# Nanobody variants against Acinetobacter 3-hydroxylacyl-ACP dehydratase

Target dehydratase: MNINENASQYIPHEAPMVFVDDLIEIFDQGALASLTIRPELLFCTAQGLPSWTSIELMAQTISAYSGRNGRQRGHTPRIGFLLGTRKLNLPVAFFELGSTLIIRIEQQYLHEGLGQFACEIEYQAHKISALLSVYEPTVDQDNKENT

Starting nanobody: QVQLVESGGALVQPGGSLRLSCAASGFTDSIYAMRWYRQAPGKEREWVAAIYWVFNFTTYEDSVKGRFTISRDDARNTVYLQMNSLKPEDTAVYYCAASTLVPGAKRDRPVPYKHWGQGTQVTVSS

Predicted complex (target, then binder):
Amino acid sequence: MNINENASQYIPHEAPMVFVDDLIEIFDQGALASLTIRPELLFCTAQGLPSWTSIELMAQTISAYSGRNGRQRGHTPRIGFLLGTRKLNLPVAFFELGSTLIIRIEQQYLHEGLGQFACEIEYQAHKISALLSVYEPTVDQDNKENT
Amino acid sequence: QVQLVESGGALVQPGGSLRLSCAASGFTDSIYAMRWYRQAPGKEREWVAAIYWVFNFTTYEDSVKGRFTISRDDARNTVYLQMNSLKPEDTAVYYCAASTLVPGAKRDRPVPYKHWGQGTQVTVSS
């Protein structure tokens, strides 16, 4: 589903820790988000945003995706936890000022708040990728859960 | 001037095949995806398929999976919709759309924007 929604409305983060600008696509098990590198971003230097922030960009996209789904069910955003990352590939050291990143997340597994996501960032001719494991505590145990 | 031109719509019998084309021209902003939508008489426009320049993947609405294939010509900013095993329910005006990131109001950041073609009629008649 093609959308244009400010991602910050779906995550519990506060400025200046919000990086991701917009959710631009929603899929059954994933999303696309966008970010334009601005000098006001936390950790940003004259060389741009350090590429090691990619994990936070991916995590915030997951959080926005999950928070959007929760709001459609009447829930408020919840704090999620990054449990781990694997297979991080960083082909560049910085994302240049003024460049626009597109971030893709794809849910590979979600069970009782535990999730695994395949994540990618498109930056110019480079692709950043990682596998993220996350946990989002639920307020209610869903009795419909498939265990 | 931004322009999307659909072509290839026709009258076809059930079980037949048809290939639609959408040529994009005049874009100054990067296209990140191209899409097909359709609108049957008296119904809302519905999404059919999309192909993404970023990450090189395709997506389909469930009712067309296995029958329709979206593809692109990398050299020409053109997308195709190959429609096989056509059914009367596929009768609609088919619209091409291009998704871009364009300068936003007050120039703070690029925002998603969708450009539309004028449509091409597909009629599947029993």

The site lies mostly on target strands, where hydrophobic I24, F27, L32 and I102 sit among charged D21, D22, E25, R104, E120 and E122, with N2 in a nearby loop. Numbering is sequential along each chain, not an antibody scheme. All structures and binding effects here are computed rather than measured.

## 1. Should F to E at binder position 57 be avoided?

Prediction: Yes, modelled binding drops sharply against the starting design. In CDR2, F57 rests against target F27 and R104, whereas the glutamate variant has no reliable pose. Although glutamate could pair with arginine, this spot apparently needs the ring's packing more.

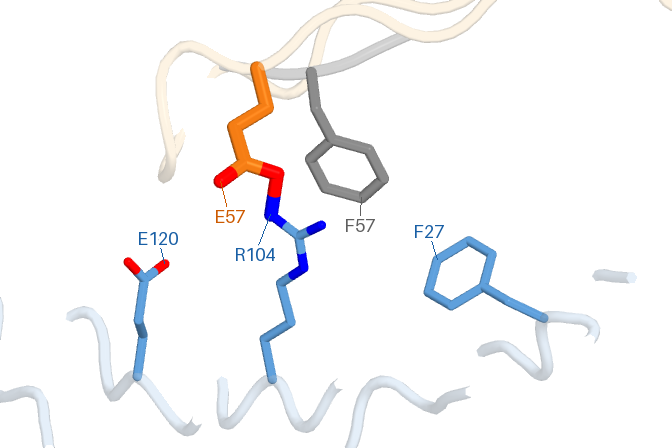
F to E at position 57 beside target F27, R104 and E120, with the old side chain gray, the new one orange and target residues blue. Here and below, any dashes link polar atoms that lie close in one sampled model; the description keeps to bonds found in a majority of the models.

## 2. Would K to H at binder position 114 be considered affinity-maturing?

Prediction: Yes, computed affinity rises, and this variant becomes the running best. Both side chains at this CDR3 position touch target N2. Meanwhile, N2 trades a hydrogen bond with binder Y32 for bonds with binder R35 and Y37, a rearrangement that may contribute.

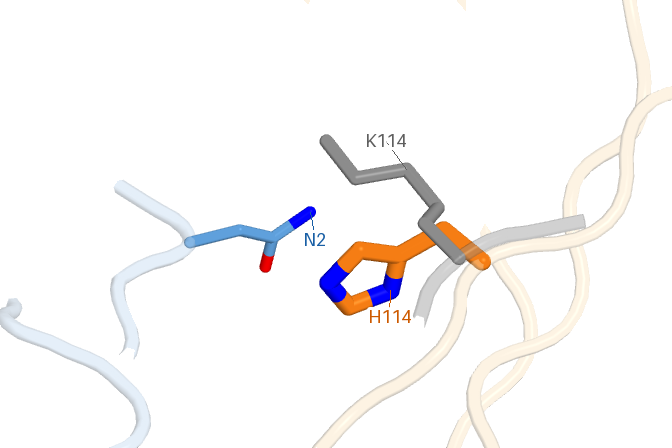
K to H at position 114 beside target N2.

## 3. Does Y to S at binder position 52 reduce affinity?

Prediction: Yes, expected affinity falls far below the running best. Y52 in CDR2 hydrogen-bonds to target E25 and lies against E25, F27 and L32. With serine, the binder cannot be placed confidently. Serine keeps a hydroxyl but probably lacks the reach and surface to cover this patch.

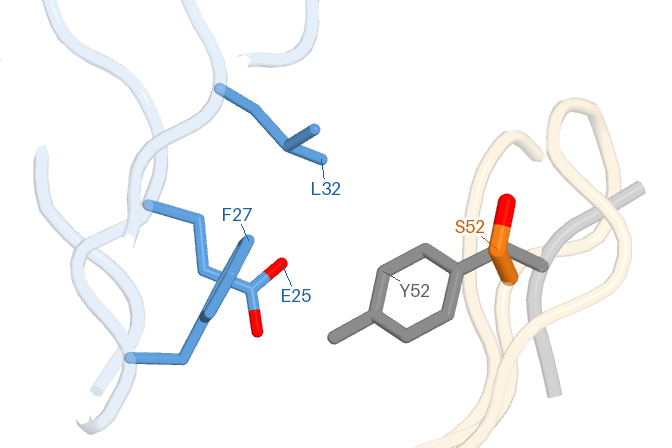
Y to S at position 52 beside target E25, F27 and L32.

## 4. What is the verdict on V to Y at binder position 54?

Prediction: Strongly detrimental to modelled binding. Tyrosine keeps this CDR2 position's contacts with target I102 and E122, but binder Y32 and L101 both lose I102. Binder R35 loses its hydrogen bond to target N2, and binder R109 approaches the like-charged target R38. The larger ring may displace the binder, outweighing a new backbone hydrogen bond between binder F55 and target E122.

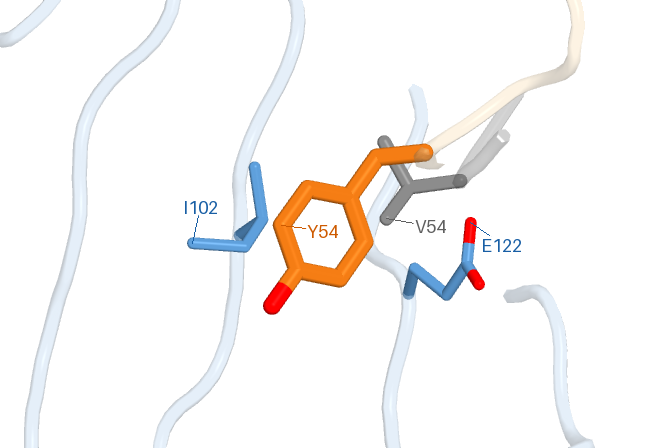
V to Y at position 54 beside target I102 and E122.

## 5. Should R to I at binder position 107 be avoided?

Prediction: Not necessarily; computed binding is about the same, and the running best keeps arginine. R107 in CDR3 forms a salt bridge with target D22, while isoleucine makes no lasting contact. That bridge seems dispensable, perhaps because binder R109 also pairs with D22.

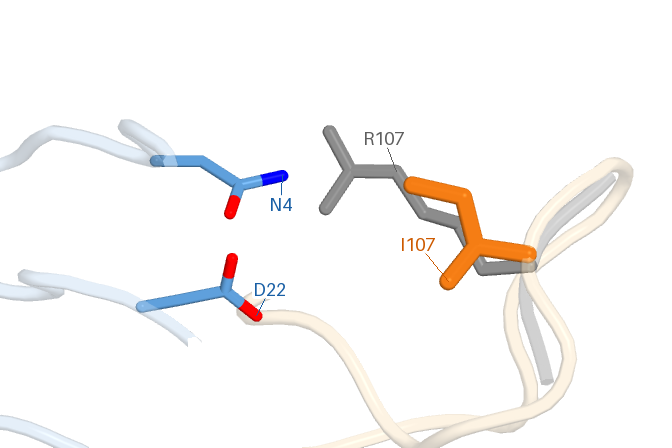
R to I at position 107 near target N4 and D22.

## 6. Would F to P at binder position 55 mature affinity?

Prediction: No, it erodes expected affinity. F55 in CDR2 nestles among target L32, I102, I103, R104, E120, I121 and E122. Proline touches only target K127, although binder Y32 gains target L32. The lost aromatic packing is the likely cost, and proline may also distort the loop.

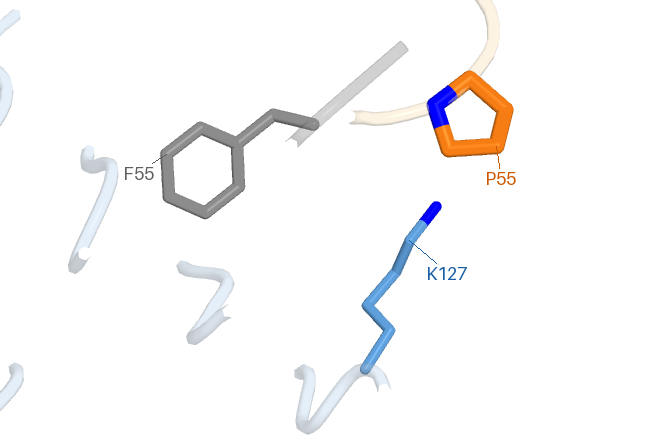
F to P at position 55 beside target K127, with the old binder laid onto the new pose.

## 7. Does P to A at binder position 110 reduce affinity?

Prediction: No, it raises computed affinity and joins H114 in the running best. P110 in CDR3 leans on target T36. Alanine instead makes a backbone hydrogen bond to T36 and touches target T100. Replacing proline frees a backbone NH and loosens the loop's geometry, which plausibly permits that bond.

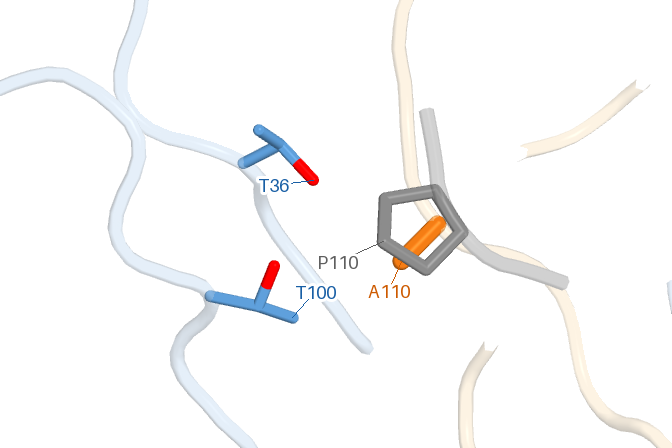
P to A at position 110 beside target T36 and T100.

## 8. What is the verdict on L to G at binder position 101?

Prediction: Highly detrimental to expected binding. L101 in CDR3 makes hydrophobic contact with target I102, and the glycine variant yields no convincing complex. Removing the side chain probably uncovers that patch and may leave the loop too flexible.

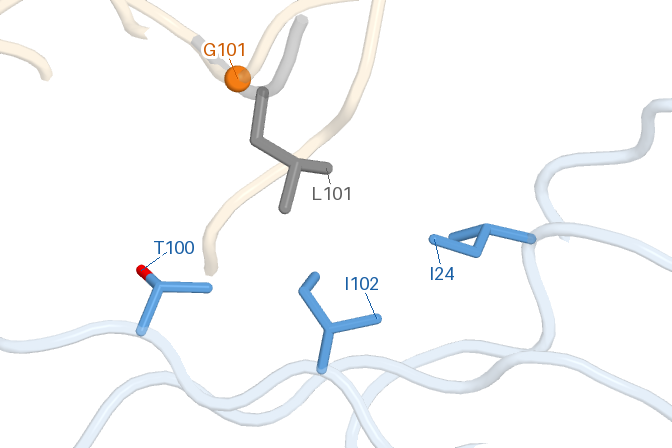
L to G at position 101 near target I24, T100 and I102.

## 9. Should R to Q at binder position 35 be avoided?

Prediction: Yes, modelled binding drops. R35 in CDR1 hydrogen-bonds to target N2 and forms a salt bridge with target E25. Glutamine hydrogen-bonds to both but is neutral, which suggests that the positive charge matters.

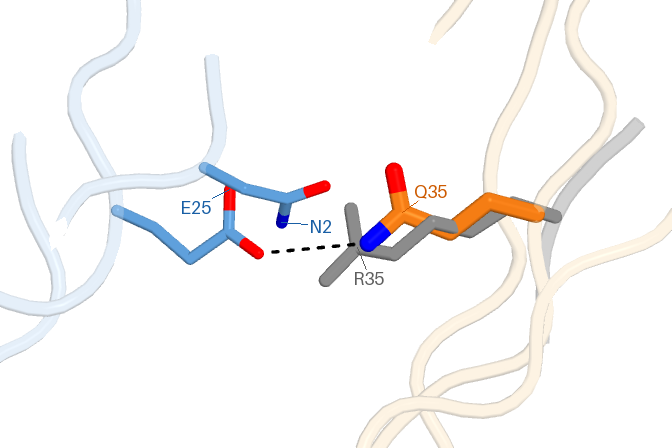
R to Q at position 35 beside target N2 and E25.

## 10. Would D to Y at binder position 108 count as affinity-maturing?

Prediction: No, computed affinity stays roughly flat, and aspartate is retained. D108 in CDR3 only grazes target T36 and R38, and tyrosine merely brushes T36. Binder V54 loses contact with target I102 at no evident cost. Position 108 seems too peripheral for a ring to help.

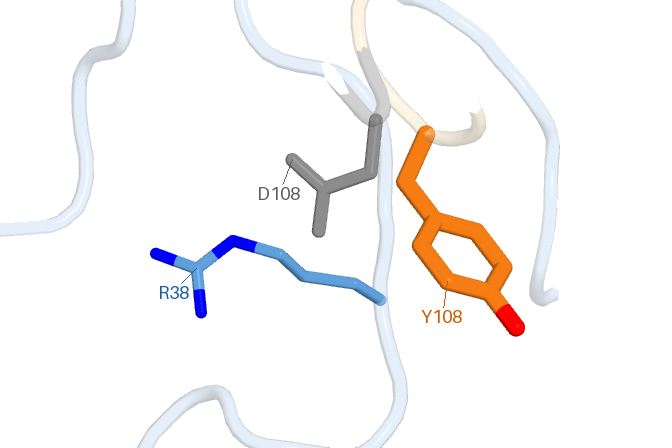
D to Y at position 108 near target R38.

## 11. Does H to N at binder position 114 reduce affinity?

Prediction: No, it leaves expected affinity about as is, so histidine stays. Asparagine replaces packing against target N2 with a hydrogen bond, while binder R35 and Y37 lose their bonds to N2. These changes may offset each other.

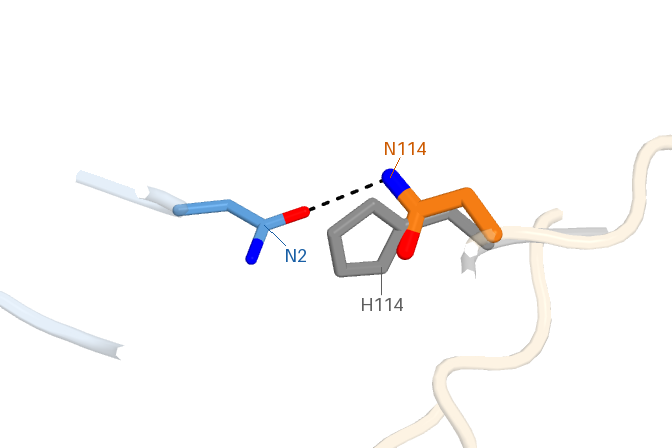
H to N at position 114 beside target N2.

## 12. What is the verdict on F to A at binder position 55?

Prediction: Detrimental to computed binding. Alanine still touches target R104 and E120 and adds a backbone hydrogen bond to E120, but gives up L32, I102, I103, I121 and E122. Binder V54 picks up R104 and E120, while binder Y37 loses its bond to target N2. As with proline, a small residue seems unable to replace the ring.

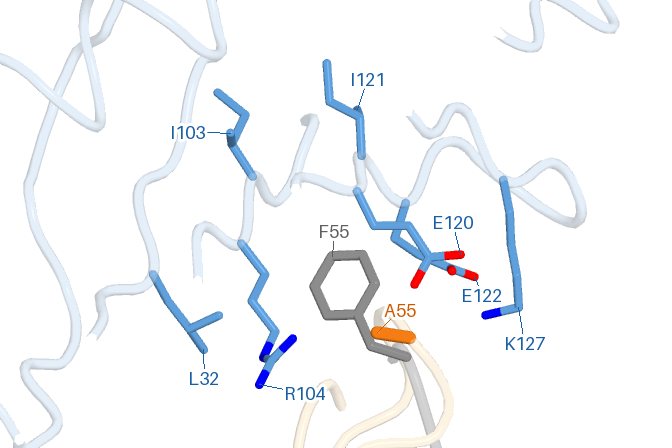
F to A at position 55 among target L32, I103, R104, E120, I121, E122 and K127.

## 13. Should W to I at binder position 53 be avoided?

Prediction: No, it boosts modelled binding and enters the running best alongside A110 and H114. Neither residue at this CDR2 position touches the target consistently, and binder V54 loses contact with target I102. The contacts do not explain the gain.

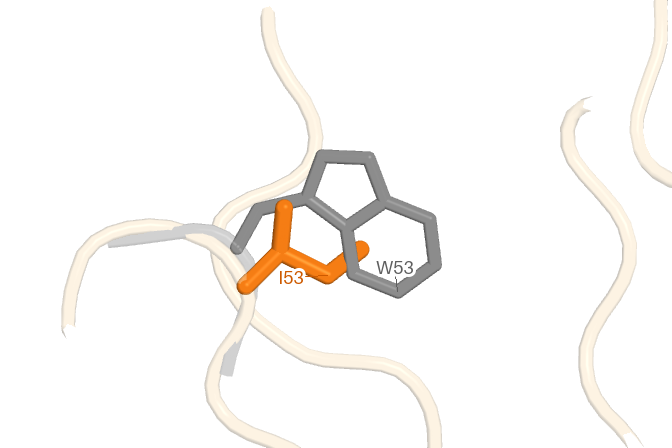
W to I at position 53, with no target residue close enough to draw.

## 14. Would R to Y at binder position 35 mature affinity?

Prediction: No, expected affinity declines. Tyrosine contacts target N2 and E25 and hydrogen-bonds to E25, but the salt bridge disappears, and binder T59 loses target F27. As with glutamine, neutral contacts appear to be a poor substitute for the charge pair.

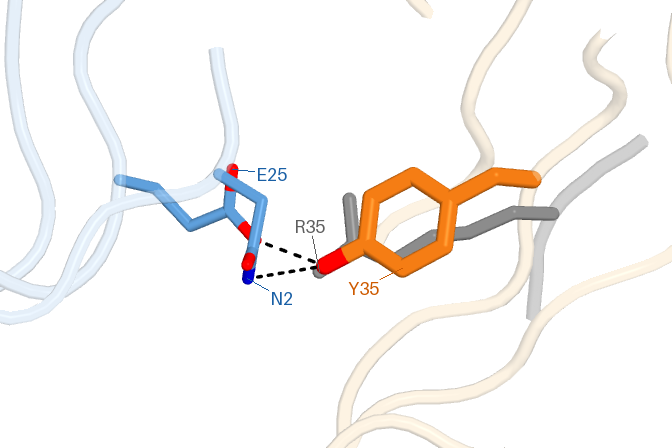
R to Y at position 35 beside target N2 and E25.

## 15. Does H to Q at binder position 114 reduce affinity?

Prediction: No, computed affinity hardly moves, and histidine is kept. Glutamine hydrogen-bonds to target N2 where histidine rests against it. Binder F55 gains target K127 and binder L101 gains target S34, without evident benefit. Together with asparagine, this suggests that several neutral polar residues serve similarly here.

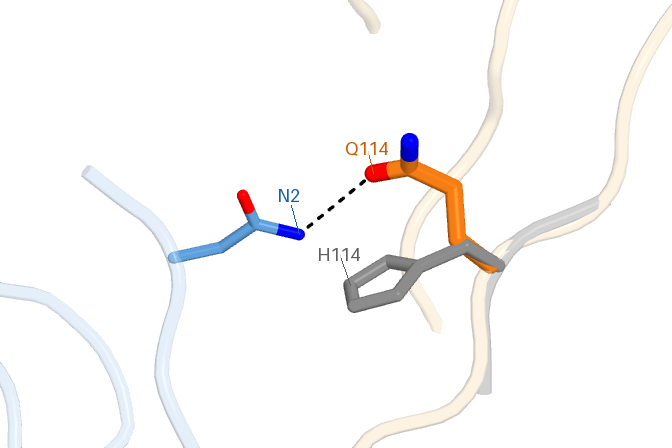
H to Q at position 114 beside target N2.

## 16. What is the verdict on R to E at binder position 109?

Prediction: Detrimental to modelled binding. R109 in CDR3 lies against target D21, hydrogen-bonds to its backbone and forms a salt bridge with target D22. Glutamate loses these interactions and puts a negative charge near D22, probably adding repulsion.

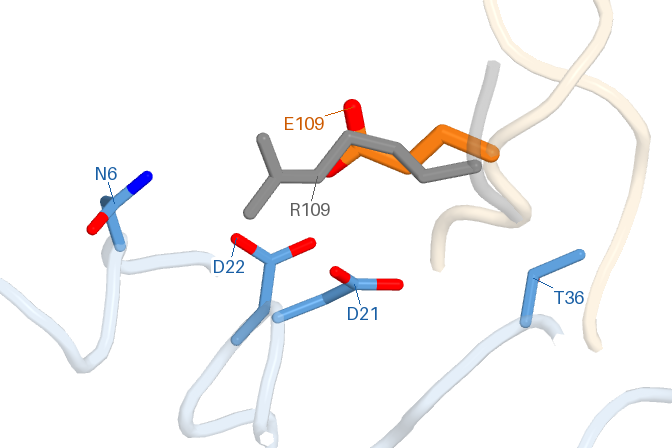
R to E at position 109 near target N6, D21, D22 and T36.

## What does this target want from a binder?

The best design overall is variant 13, which combines W to I at position 53, P to A at position 110 and K to H at position 114. It is predicted to bind far better than the start, with a confidently modelled interface.

Final nanobody: QVQLVESGGALVQPGGSLRLSCAASGFTDSIYAMRWYRQAPGKEREWVAAIYIVFNFTTYEDSVKGRFTISRDDARNTVYLQMNSLKPEDTAVYYCAASTLVPGAKRDRAVPYHHWGQGTQVTVSS

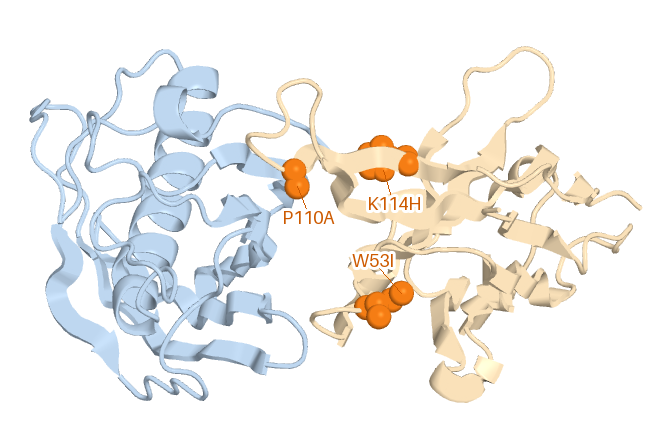
The final complex, with the target pale blue, the binder pale orange and side chains that differ from the start as orange spheres.

The predictions favor aromatic residues at binder positions 52, 55 and 57, covering target F27, L32, I102 and R104, with binder Y32 and hydrophobic L101 also meeting I102. They favor arginine at binder positions 35 and 109, opposite target E25 and D22. Elsewhere on the binder, they prefer alanine to proline at 110, isoleucine to tryptophan at 53, and histidine to lysine at 114, where asparagine and glutamine do about as well. Positions 107 and 108 tolerate the mutations tried.

The changes to avoid, by these predictions, are shrinking the aromatic residues or L101, putting glutamate at 57, placing a bulky ring at 54, neutralizing R35 and reversing the charge of R109.